Side-chain changes in a minibinder against a DUF3847 domain-containing protein

The target was a DUF3847 domain-containing protein from Bacillaceae.

Target sequence: MVQNTKSKILSIDEQIQKLKEKRNREVAKLERSAGKKFIESFNLEDKSSEEIQVFIEGLKEKFVPVESEMSTGEFTNEQSDKQA

Starting binder sequence: SPLSPEERALIERLQLAMIFAQALLARGGSPDDRRTARELARFVREVVELTGDPRVERQVRIALRRVEERLRAQ

Here is the predicted structure of the unmutated complex.
Amino acid sequence: MVQNTKSKILSIDEQIQKLKEKRNREVAKLERSAGKKFIESFNLEDKSSEEIQVFIEGLKEKFVPVESEMSTGEFTNEQSDKQA
Amino acid sequence: SPLSPEERALIERLQLAMIFAQALLARGGSPDDRRTARELARFVREVVELTGDPRVERQVRIALRRVEERLRAQ
């Protein structure tokens, strides 16, 4: 019963909001489990936030995350290779 | 089209997850490391699908495929 009302009333804006909320939950889940696992995997429990940030920056330099071969023109400046 | 600050932040977070996965696999890829890399790739793929934005998908697709290929190769 309520499901029909939701389907008929749900606007494009509400659908976008619902998708954003779901996306945010998945990102939070990823960050929570990844953050804990990251700290454990690299033995960073005793490191300050700043030391961990330096470690992350080192990984970013080493592992290029981007498709720089293709769309380097969109955001190529200082990190064109990894932001992709 | 230019990316909004929100979109760039999302892409960076997803890329960091993929950098983490790649680092785990590069250091030897223990069973725990491989499981973590697989979980990271699965989560990133789910988030990309939820965004529905081809610019976000493209920015992480290569890294995702690289991680998935390494997981299959081992």
């Amino acid at each position: 019963m309520v499901q029909n009302t939701k389907s008929k009333i749900l606007s494009i804006d509400e659908q976008i909001q619902k998708l954003k909320e779901k996306r945010n939950r998945e990102v939070a889940k990823l960050e929570r489990s990844a953050g804990k696992k990251f700290i454990e995997s690299f033995n960073l429990e005793d490191k300050s936030s700043e030391e961990i940030q330096v470690f992350i920056e080192g990984l970013k330099e080493k592992f290029v995350p981007v498709e720089s071969e293709m769309s380097t023109g969109e955001f190529t400046n200082e990190q064109s290779d990894k932001q992709a | 089209s230019p990316l909004s600050p929100e979109e760039r932040a999302l892409i960076e977070r997803l890329q960091l997850a993929m950098i983490f996965a790649q680092a785990l696999l590069a250091r030897g890829g223990s069973p725990d490391d491989r499981r973590t890399a697989r979980e990271l790739a699965r989560f990133v793929r789910e988030v990309v699908e939820l965004t529905g934005d081809p610019r976000v998908e493209r920015q992480v697709r290569i890294a995702l495929r690289r991680v998935e290929e390494r997981l299959r190769a081992q």

Nothing here was measured, and every structure and outcome is a computed prediction.

Step 1 was F20→Y. Carrying it, the binder was predicted to attach far less firmly than the starting design. F20, on the binder's first helix, had rested against target A34, K37, F38 and F42, and the tyrosine version could not be placed reliably. A hydroxyl is costly to bury without a hydrogen-bond partner, which may have been the trouble in this largely nonpolar patch. The starting design remained the incumbent, the best so far.

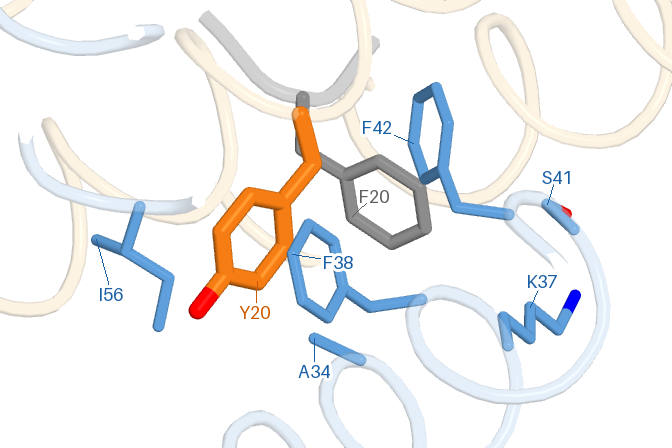
F20→Y, with the old side chain gray, the new one orange, and target A34, K37, F38, S41, F42 and I56 blue. Throughout, dashed lines are the polar contacts of just the one model drawn; the text follows the consensus of the predictions, so the two can differ.

In step 2, evaluating F43→Y suggested poorer binding, and it was dropped. On the binder's second helix, F43 had touched target L30, while tyrosine also reached V27 and E31. However, the binder shifted: its A23 gained target F42, but its F20 lost target A34 and its R27 stopped leaning on target S41. The wider local contact apparently did not pay for the rearrangement.

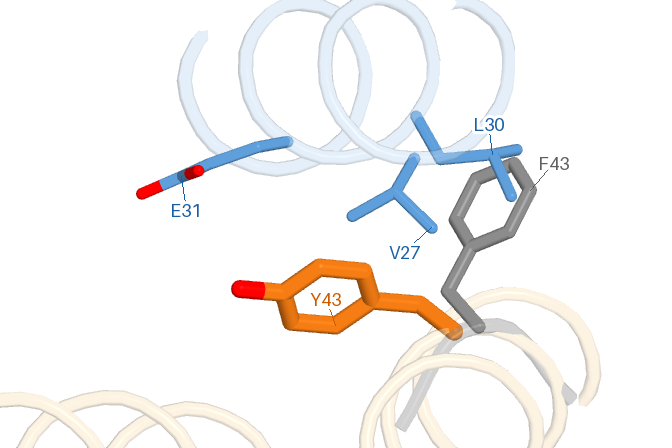
F43→Y beside target V27, L30 and E31, with the old binder laid onto the new pose.

With T36→N in place for step 3, predicted binding fell, so threonine stayed. T36, on the second helix, had lain against target K37, and the variant gave no dependable pose. Threonine's methyl group may have suited the hydrocarbon stem of that lysine better than a polar amide did.

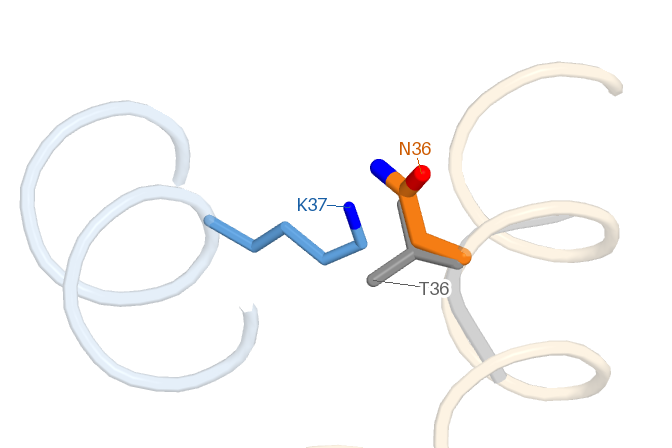
T36→N next to target K37.

Step 4 concerned A63→I, and modelled binding worsened. A63, on the binder's third helix, had only grazed target P65. A bulky branched residue might have crowded that spot or the binder's own helices, but with the complex uncertain, the contacts offered no clear cause. Alanine was kept.

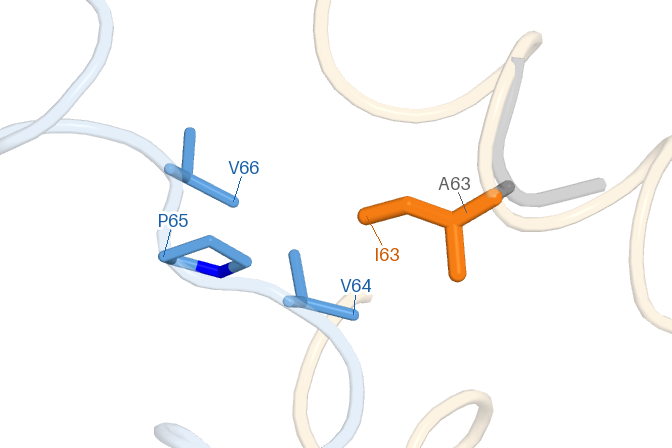
A63→I near target V64, P65 and V66.

In step 5, V47→S + Q59→L made the binder inferior to the incumbent in predicted binding. V47, on the second helix, had sat against target E26 and V27, whereas Q59, on the third, had just brushed target P65. No trustworthy pose emerged. Losing valine's nonpolar surface was a plausible cause, though the two changes were not separated.

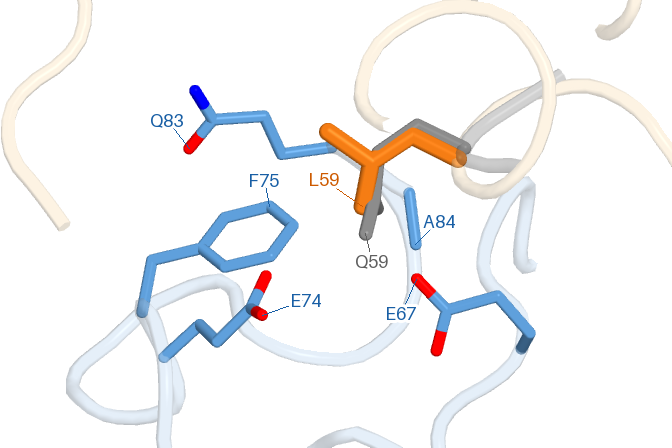
Q59→L with target E67, E74, F75, Q83 and A84, the variant laid onto the earlier design's pose.

According to the prediction for step 6, F20→Y + L50→V made the binder far worse at holding the target, and its placement became unclear. L50, on the second helix, had covered target K22, R23 and E26, which a shorter valine might struggle to reach. Since F20→Y alone had already caused a large drop, little could be concluded about L50→V.

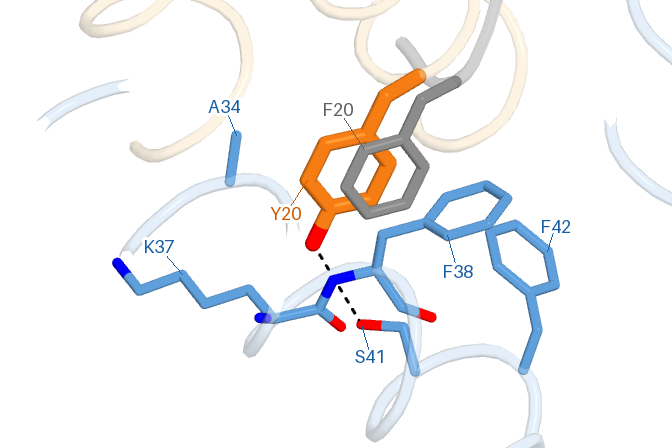
F20→Y among target A34, K37, F38, S41 and F42.

Carrying L16→G + R66→M in step 7, the binder was expected to attach less firmly, and neither change was kept. L16, on the first helix, had leaned on target K60, while R66, on the third, had no consistent partner. Glycine removes the side chain and tends to loosen a helix, which could explain the variant's uncertain pose, though methionine may have contributed.

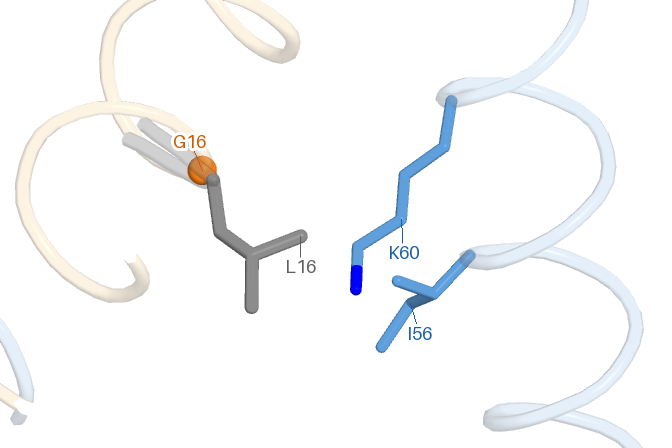
L16→G beside target I56 and K60.

The calculation for step 8, I19→K + R58→E, suggested much poorer binding. I19, on the first helix, had nestled among target L59, K60, F63 and P65, and R58, on the third, had made no lasting target contact. The variant found no convincing position. A positive charge in a greasy site next to target K60 was the likelier culprit, but the charge reversal at binder position 58 was never tested alone.

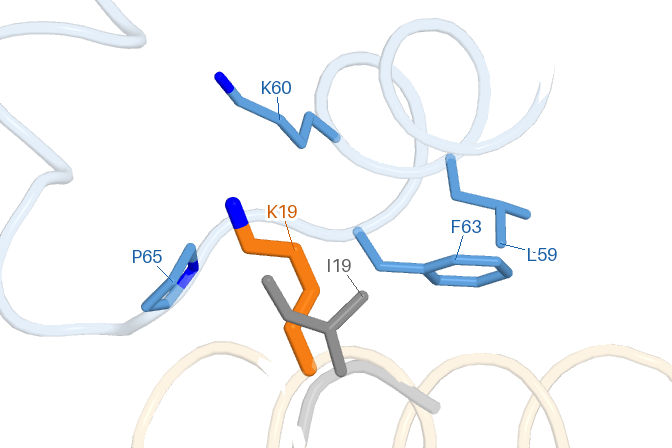
I19→K among target L59, K60, F63 and P65.

With L24→Y in place for step 9, computed binding fell. L24, on the first helix, had pressed against target F42, and no reliable arrangement was found with tyrosine. An aromatic neighbor does not necessarily call for another ring, and the larger, stiffer side chain probably fitted less well.

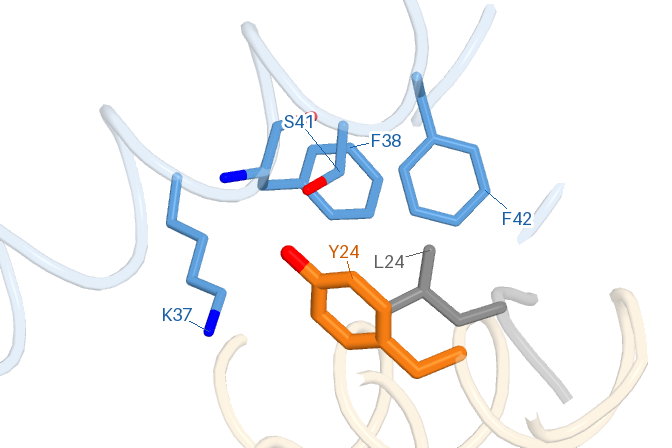
L24→Y near target K37, F38, S41 and F42.

Step 10 concerned V47→I, and predicted binding improved. Isoleucine kept valine's contacts with target E26 and V27 and extended to L30. Binder E46 also settled against target E26, and binder R35 no longer sat near the like charge of target K37. One extra carbon seemed to fill out the nonpolar contact while preserving the branched shape. This design became the incumbent.

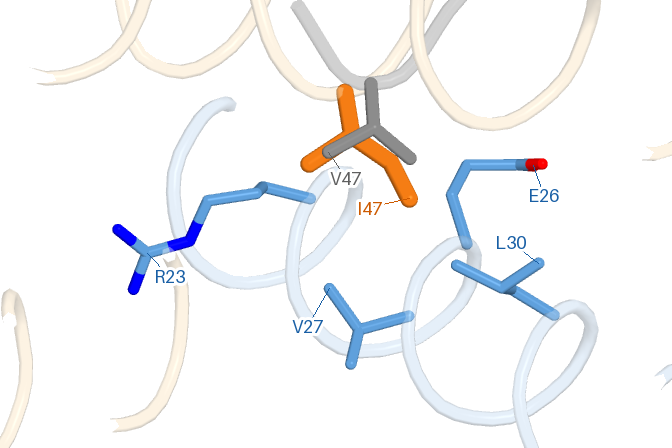
V47→I beside target R23, E26, V27 and L30.

In terms of modelled binding, A23→V + I47→V in step 11 left the binder far inferior to the incumbent, without a credible pose. A23, on the first helix, had fitted against target L59 and F63, and I47 against target E26, V27 and L30. Restoring valine at 47 merely undid the previous gain, so the large drop suggested that position 23 had little room for a branched side chain.

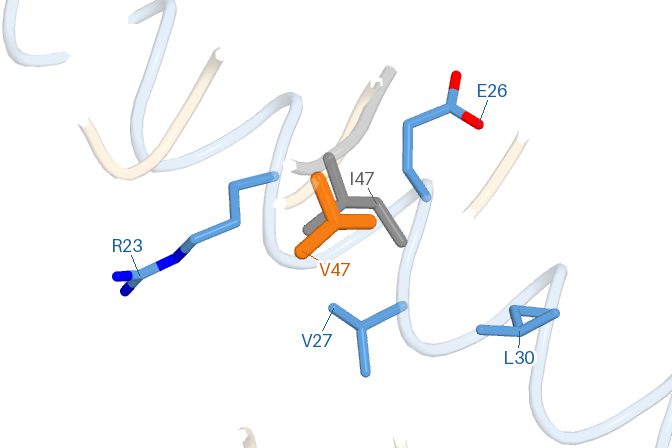
I47→V beside target R23, E26, V27 and L30.

According to the prediction, L24→W in step 12 made the binder much worse at holding the target. Leucine's contact with target F42 gave way to an unresolved complex. Together with the tyrosine result, this pointed to a size limit at binder position 24, and leucine stayed.

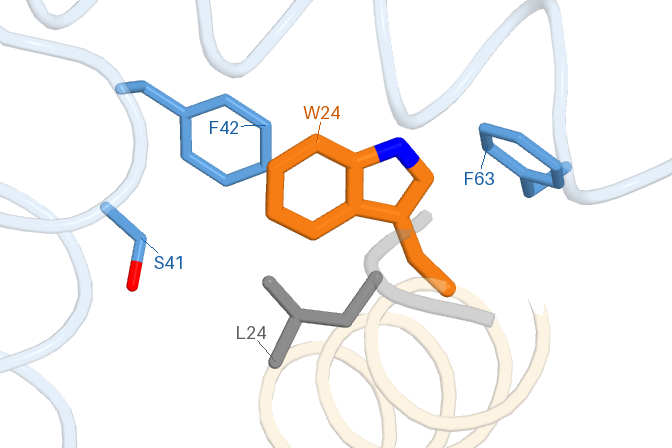
L24→W with target S41, F42 and F63, the variant laid onto the earlier design's pose.

Carrying L14→F in step 13, the binder was predicted to attach about as firmly as the incumbent. L14, on the first helix, had only skimmed target L30, whereas the ring engaged both V27 and L30. The pose moved, bringing binder L10 onto target R23 and V27 but separating binder A17 from target L30 and binder E46 from target E26. Gains and losses apparently cancelled, and the change was not carried forward.

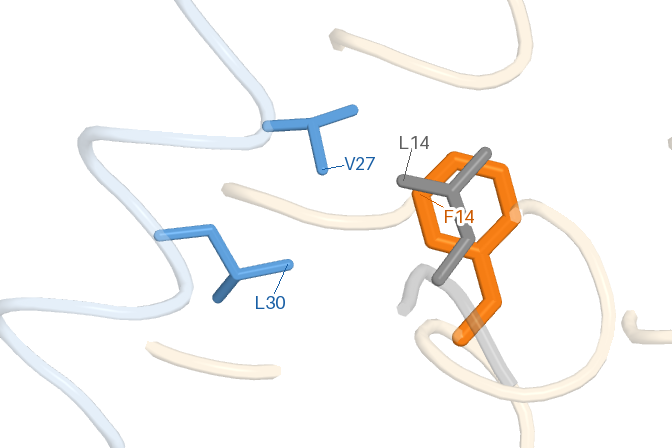
L14→F next to target V27 and L30.

In step 14, evaluating F20→Y + I47→T suggested far poorer binding, with no well-defined complex. In the incumbent, F20 had contacted target A34, K37, F38, S41 and F42, and I47 had contacted target E26, V27 and L30. Both changes put a hydroxyl on a nonpolar contact. The tyrosine could have accounted for the drop by itself, leaving threonine's effect unknown.

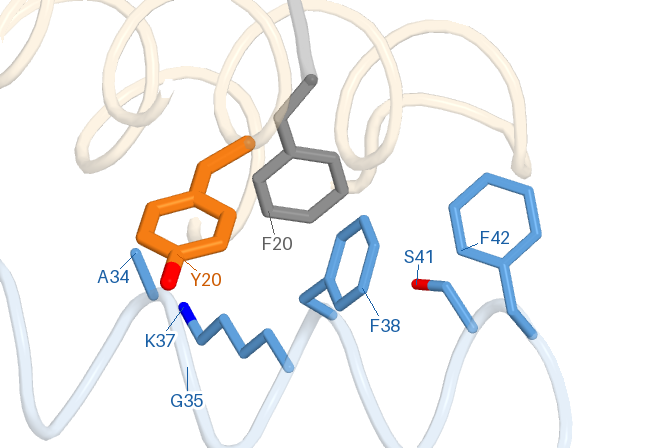
F20→Y among target A34, G35, K37, F38, S41 and F42.

With R27→T in place for step 15, predicted binding fell sharply. R27, at the end of the first helix, had hydrogen-bonded to the backbone of target S41 and lain along S41 and F42. The variant's position was doubtful, but threonine was probably too short to do either job.

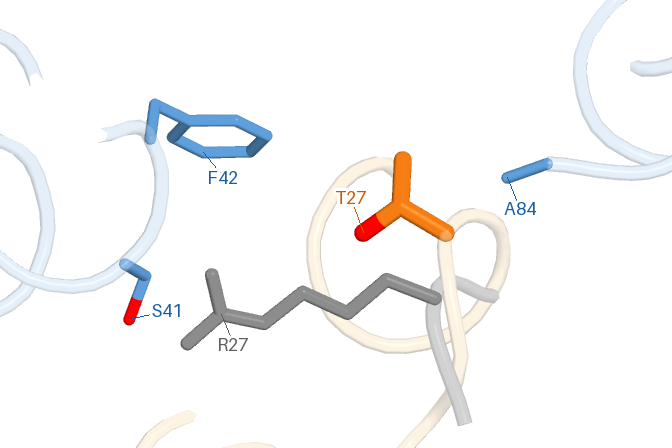
R27→T with target S41, F42 and A84.

Step 16 brought A17→F + F43→E, and computed binding improved. On the first helix, A17 had reached only target L30, while phenylalanine spread across L30, E31 and A34. At binder position 43, glutamate kept target L30 but gave up K29, which F43 had touched in the incumbent. Binder D32 gained a salt bridge to target K37, and binder L10 and T51 met target R23, although binder R13 and L40 lost their packing against target E31 and A34, respectively. The new ring may have filled unused space, but neither change was isolated. Both went into the new incumbent.

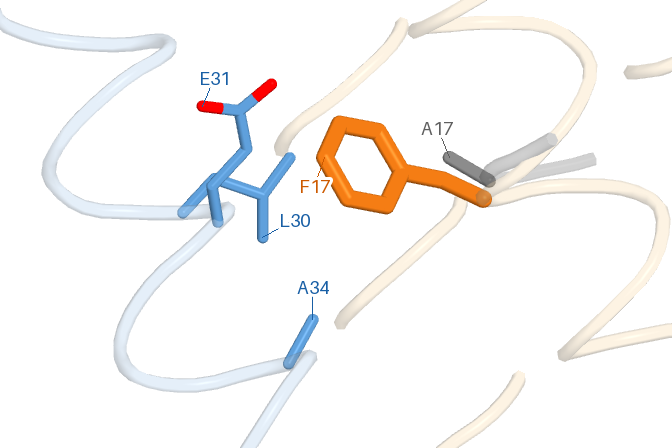
A17→F beside target L30, E31 and A34.

In step 17, E43→I made the binder superior to the incumbent in predicted binding. Glutamate had touched only target L30, whereas isoleucine lay against L30, S33, A34 and K37. The binder shifted, so that its F20 reached target I56 and L59 and its R13 returned to target E31. In exchange, binder E6 lost its salt bridge to target R23, binder L10 left that arginine, and binder F17 left target L30. A branched hydrocarbon probably suited this face of the target helix better than a carboxylate, and the variant took over as incumbent.

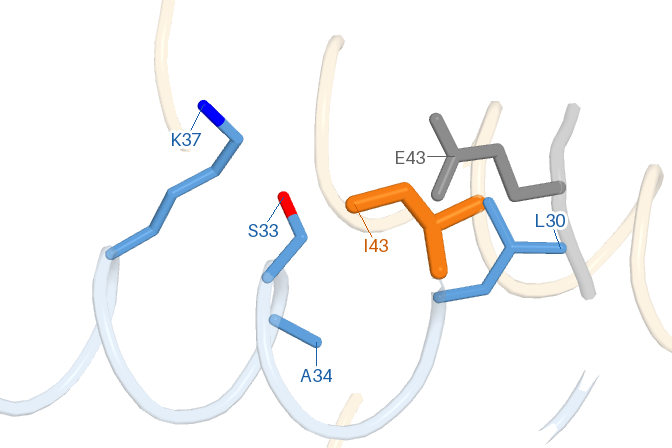
E43→I among target L30, S33, A34 and K37.

According to the prediction for step 18, R27→P made the binder far worse at holding the target. Proline kept neither the hydrogen bond to the target's S41 backbone nor the contact with its F42, and binder L50 also lost target E26. Proline can distort a helix, but threonine's similar result suggested that losing arginine's reach and hydrogen bond was the common problem.

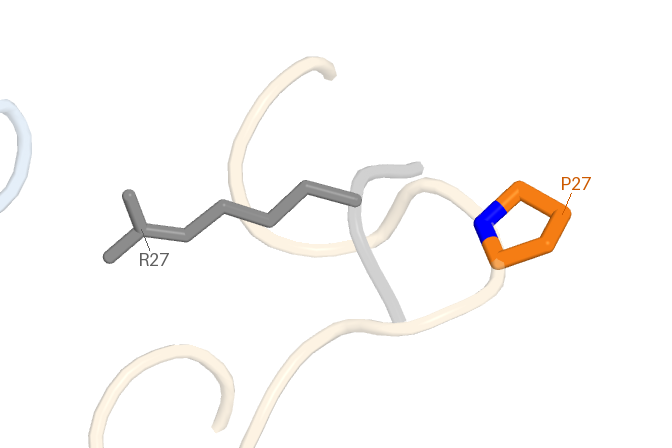
R27→P, with the old binder laid onto the new pose and no target residue close enough to draw.

Carrying I62→A in step 19, the binder was expected to attach with about equal firmness. I62, on the third helix, had no regular target partner. Alanine picked up target V66, while binder L50 lost target E26. That looked like an even trade at the edges of the interface, and the incumbent stayed.

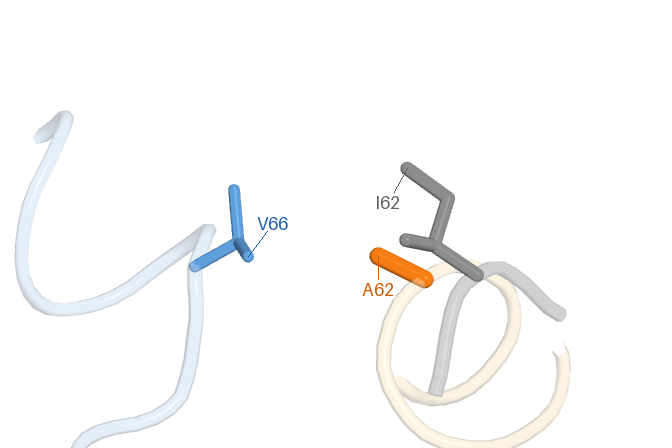
I62→A next to target V66.

The best design overall came from step 17 and carried A17→F + F43→I + V47→I relative to the start. Its predicted binding was far better than the starting design's, and its interface was modelled with confidence.

Final binder sequence: SPLSPEERALIERLQLFMIFAQALLARGGSPDDRRTARELARIVREIVELTGDPRVERQVRIALRRVEERLRAQ

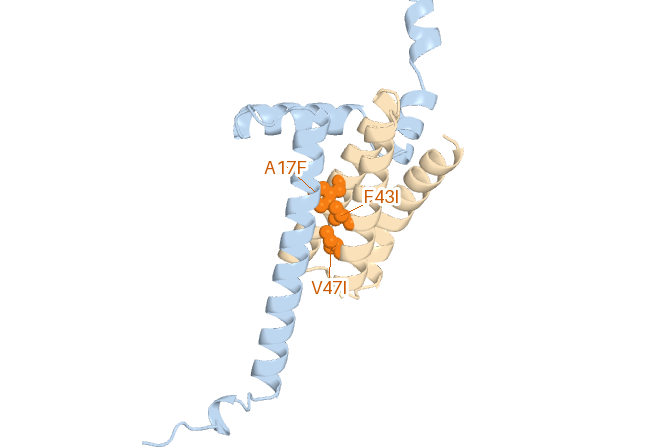
The whole final complex, with the target pale blue, the binder pale orange, and the side chains that differ from the start as orange spheres.

For this target, the predictions favored a mostly nonpolar face built from the binder's first two helices. On the first, that meant F20 against target F38, I56 and L59, aliphatic L16 and I19 around target K60, a small A23 against target F42, L59 and F63, and a moderately sized L24 beside target F42. F17 covered target E31 and A34, though its benefit was seen only in a paired change. On the second helix, they favored isoleucine over glutamate at 43 and over valine at 47, covering the target helix from V27 to K37. The best-supported polar contact was the hydrogen bond from the long binder R27 to the target's S41 backbone. Salt bridges from binder R13 and E39 to target E31 and K37, respectively, were present but untested.

The predictions disfavored tyrosine at binder positions 20 and 43, large aromatics at 24, threonine or proline at 27, asparagine at 36 and isoleucine at 63. Paired changes also cast suspicion on glycine at 16, lysine at 19, valine at 23 and small polar residues at 47. Added contacts at 14 and 62 brought no predicted gain, and in both cases others were lost elsewhere.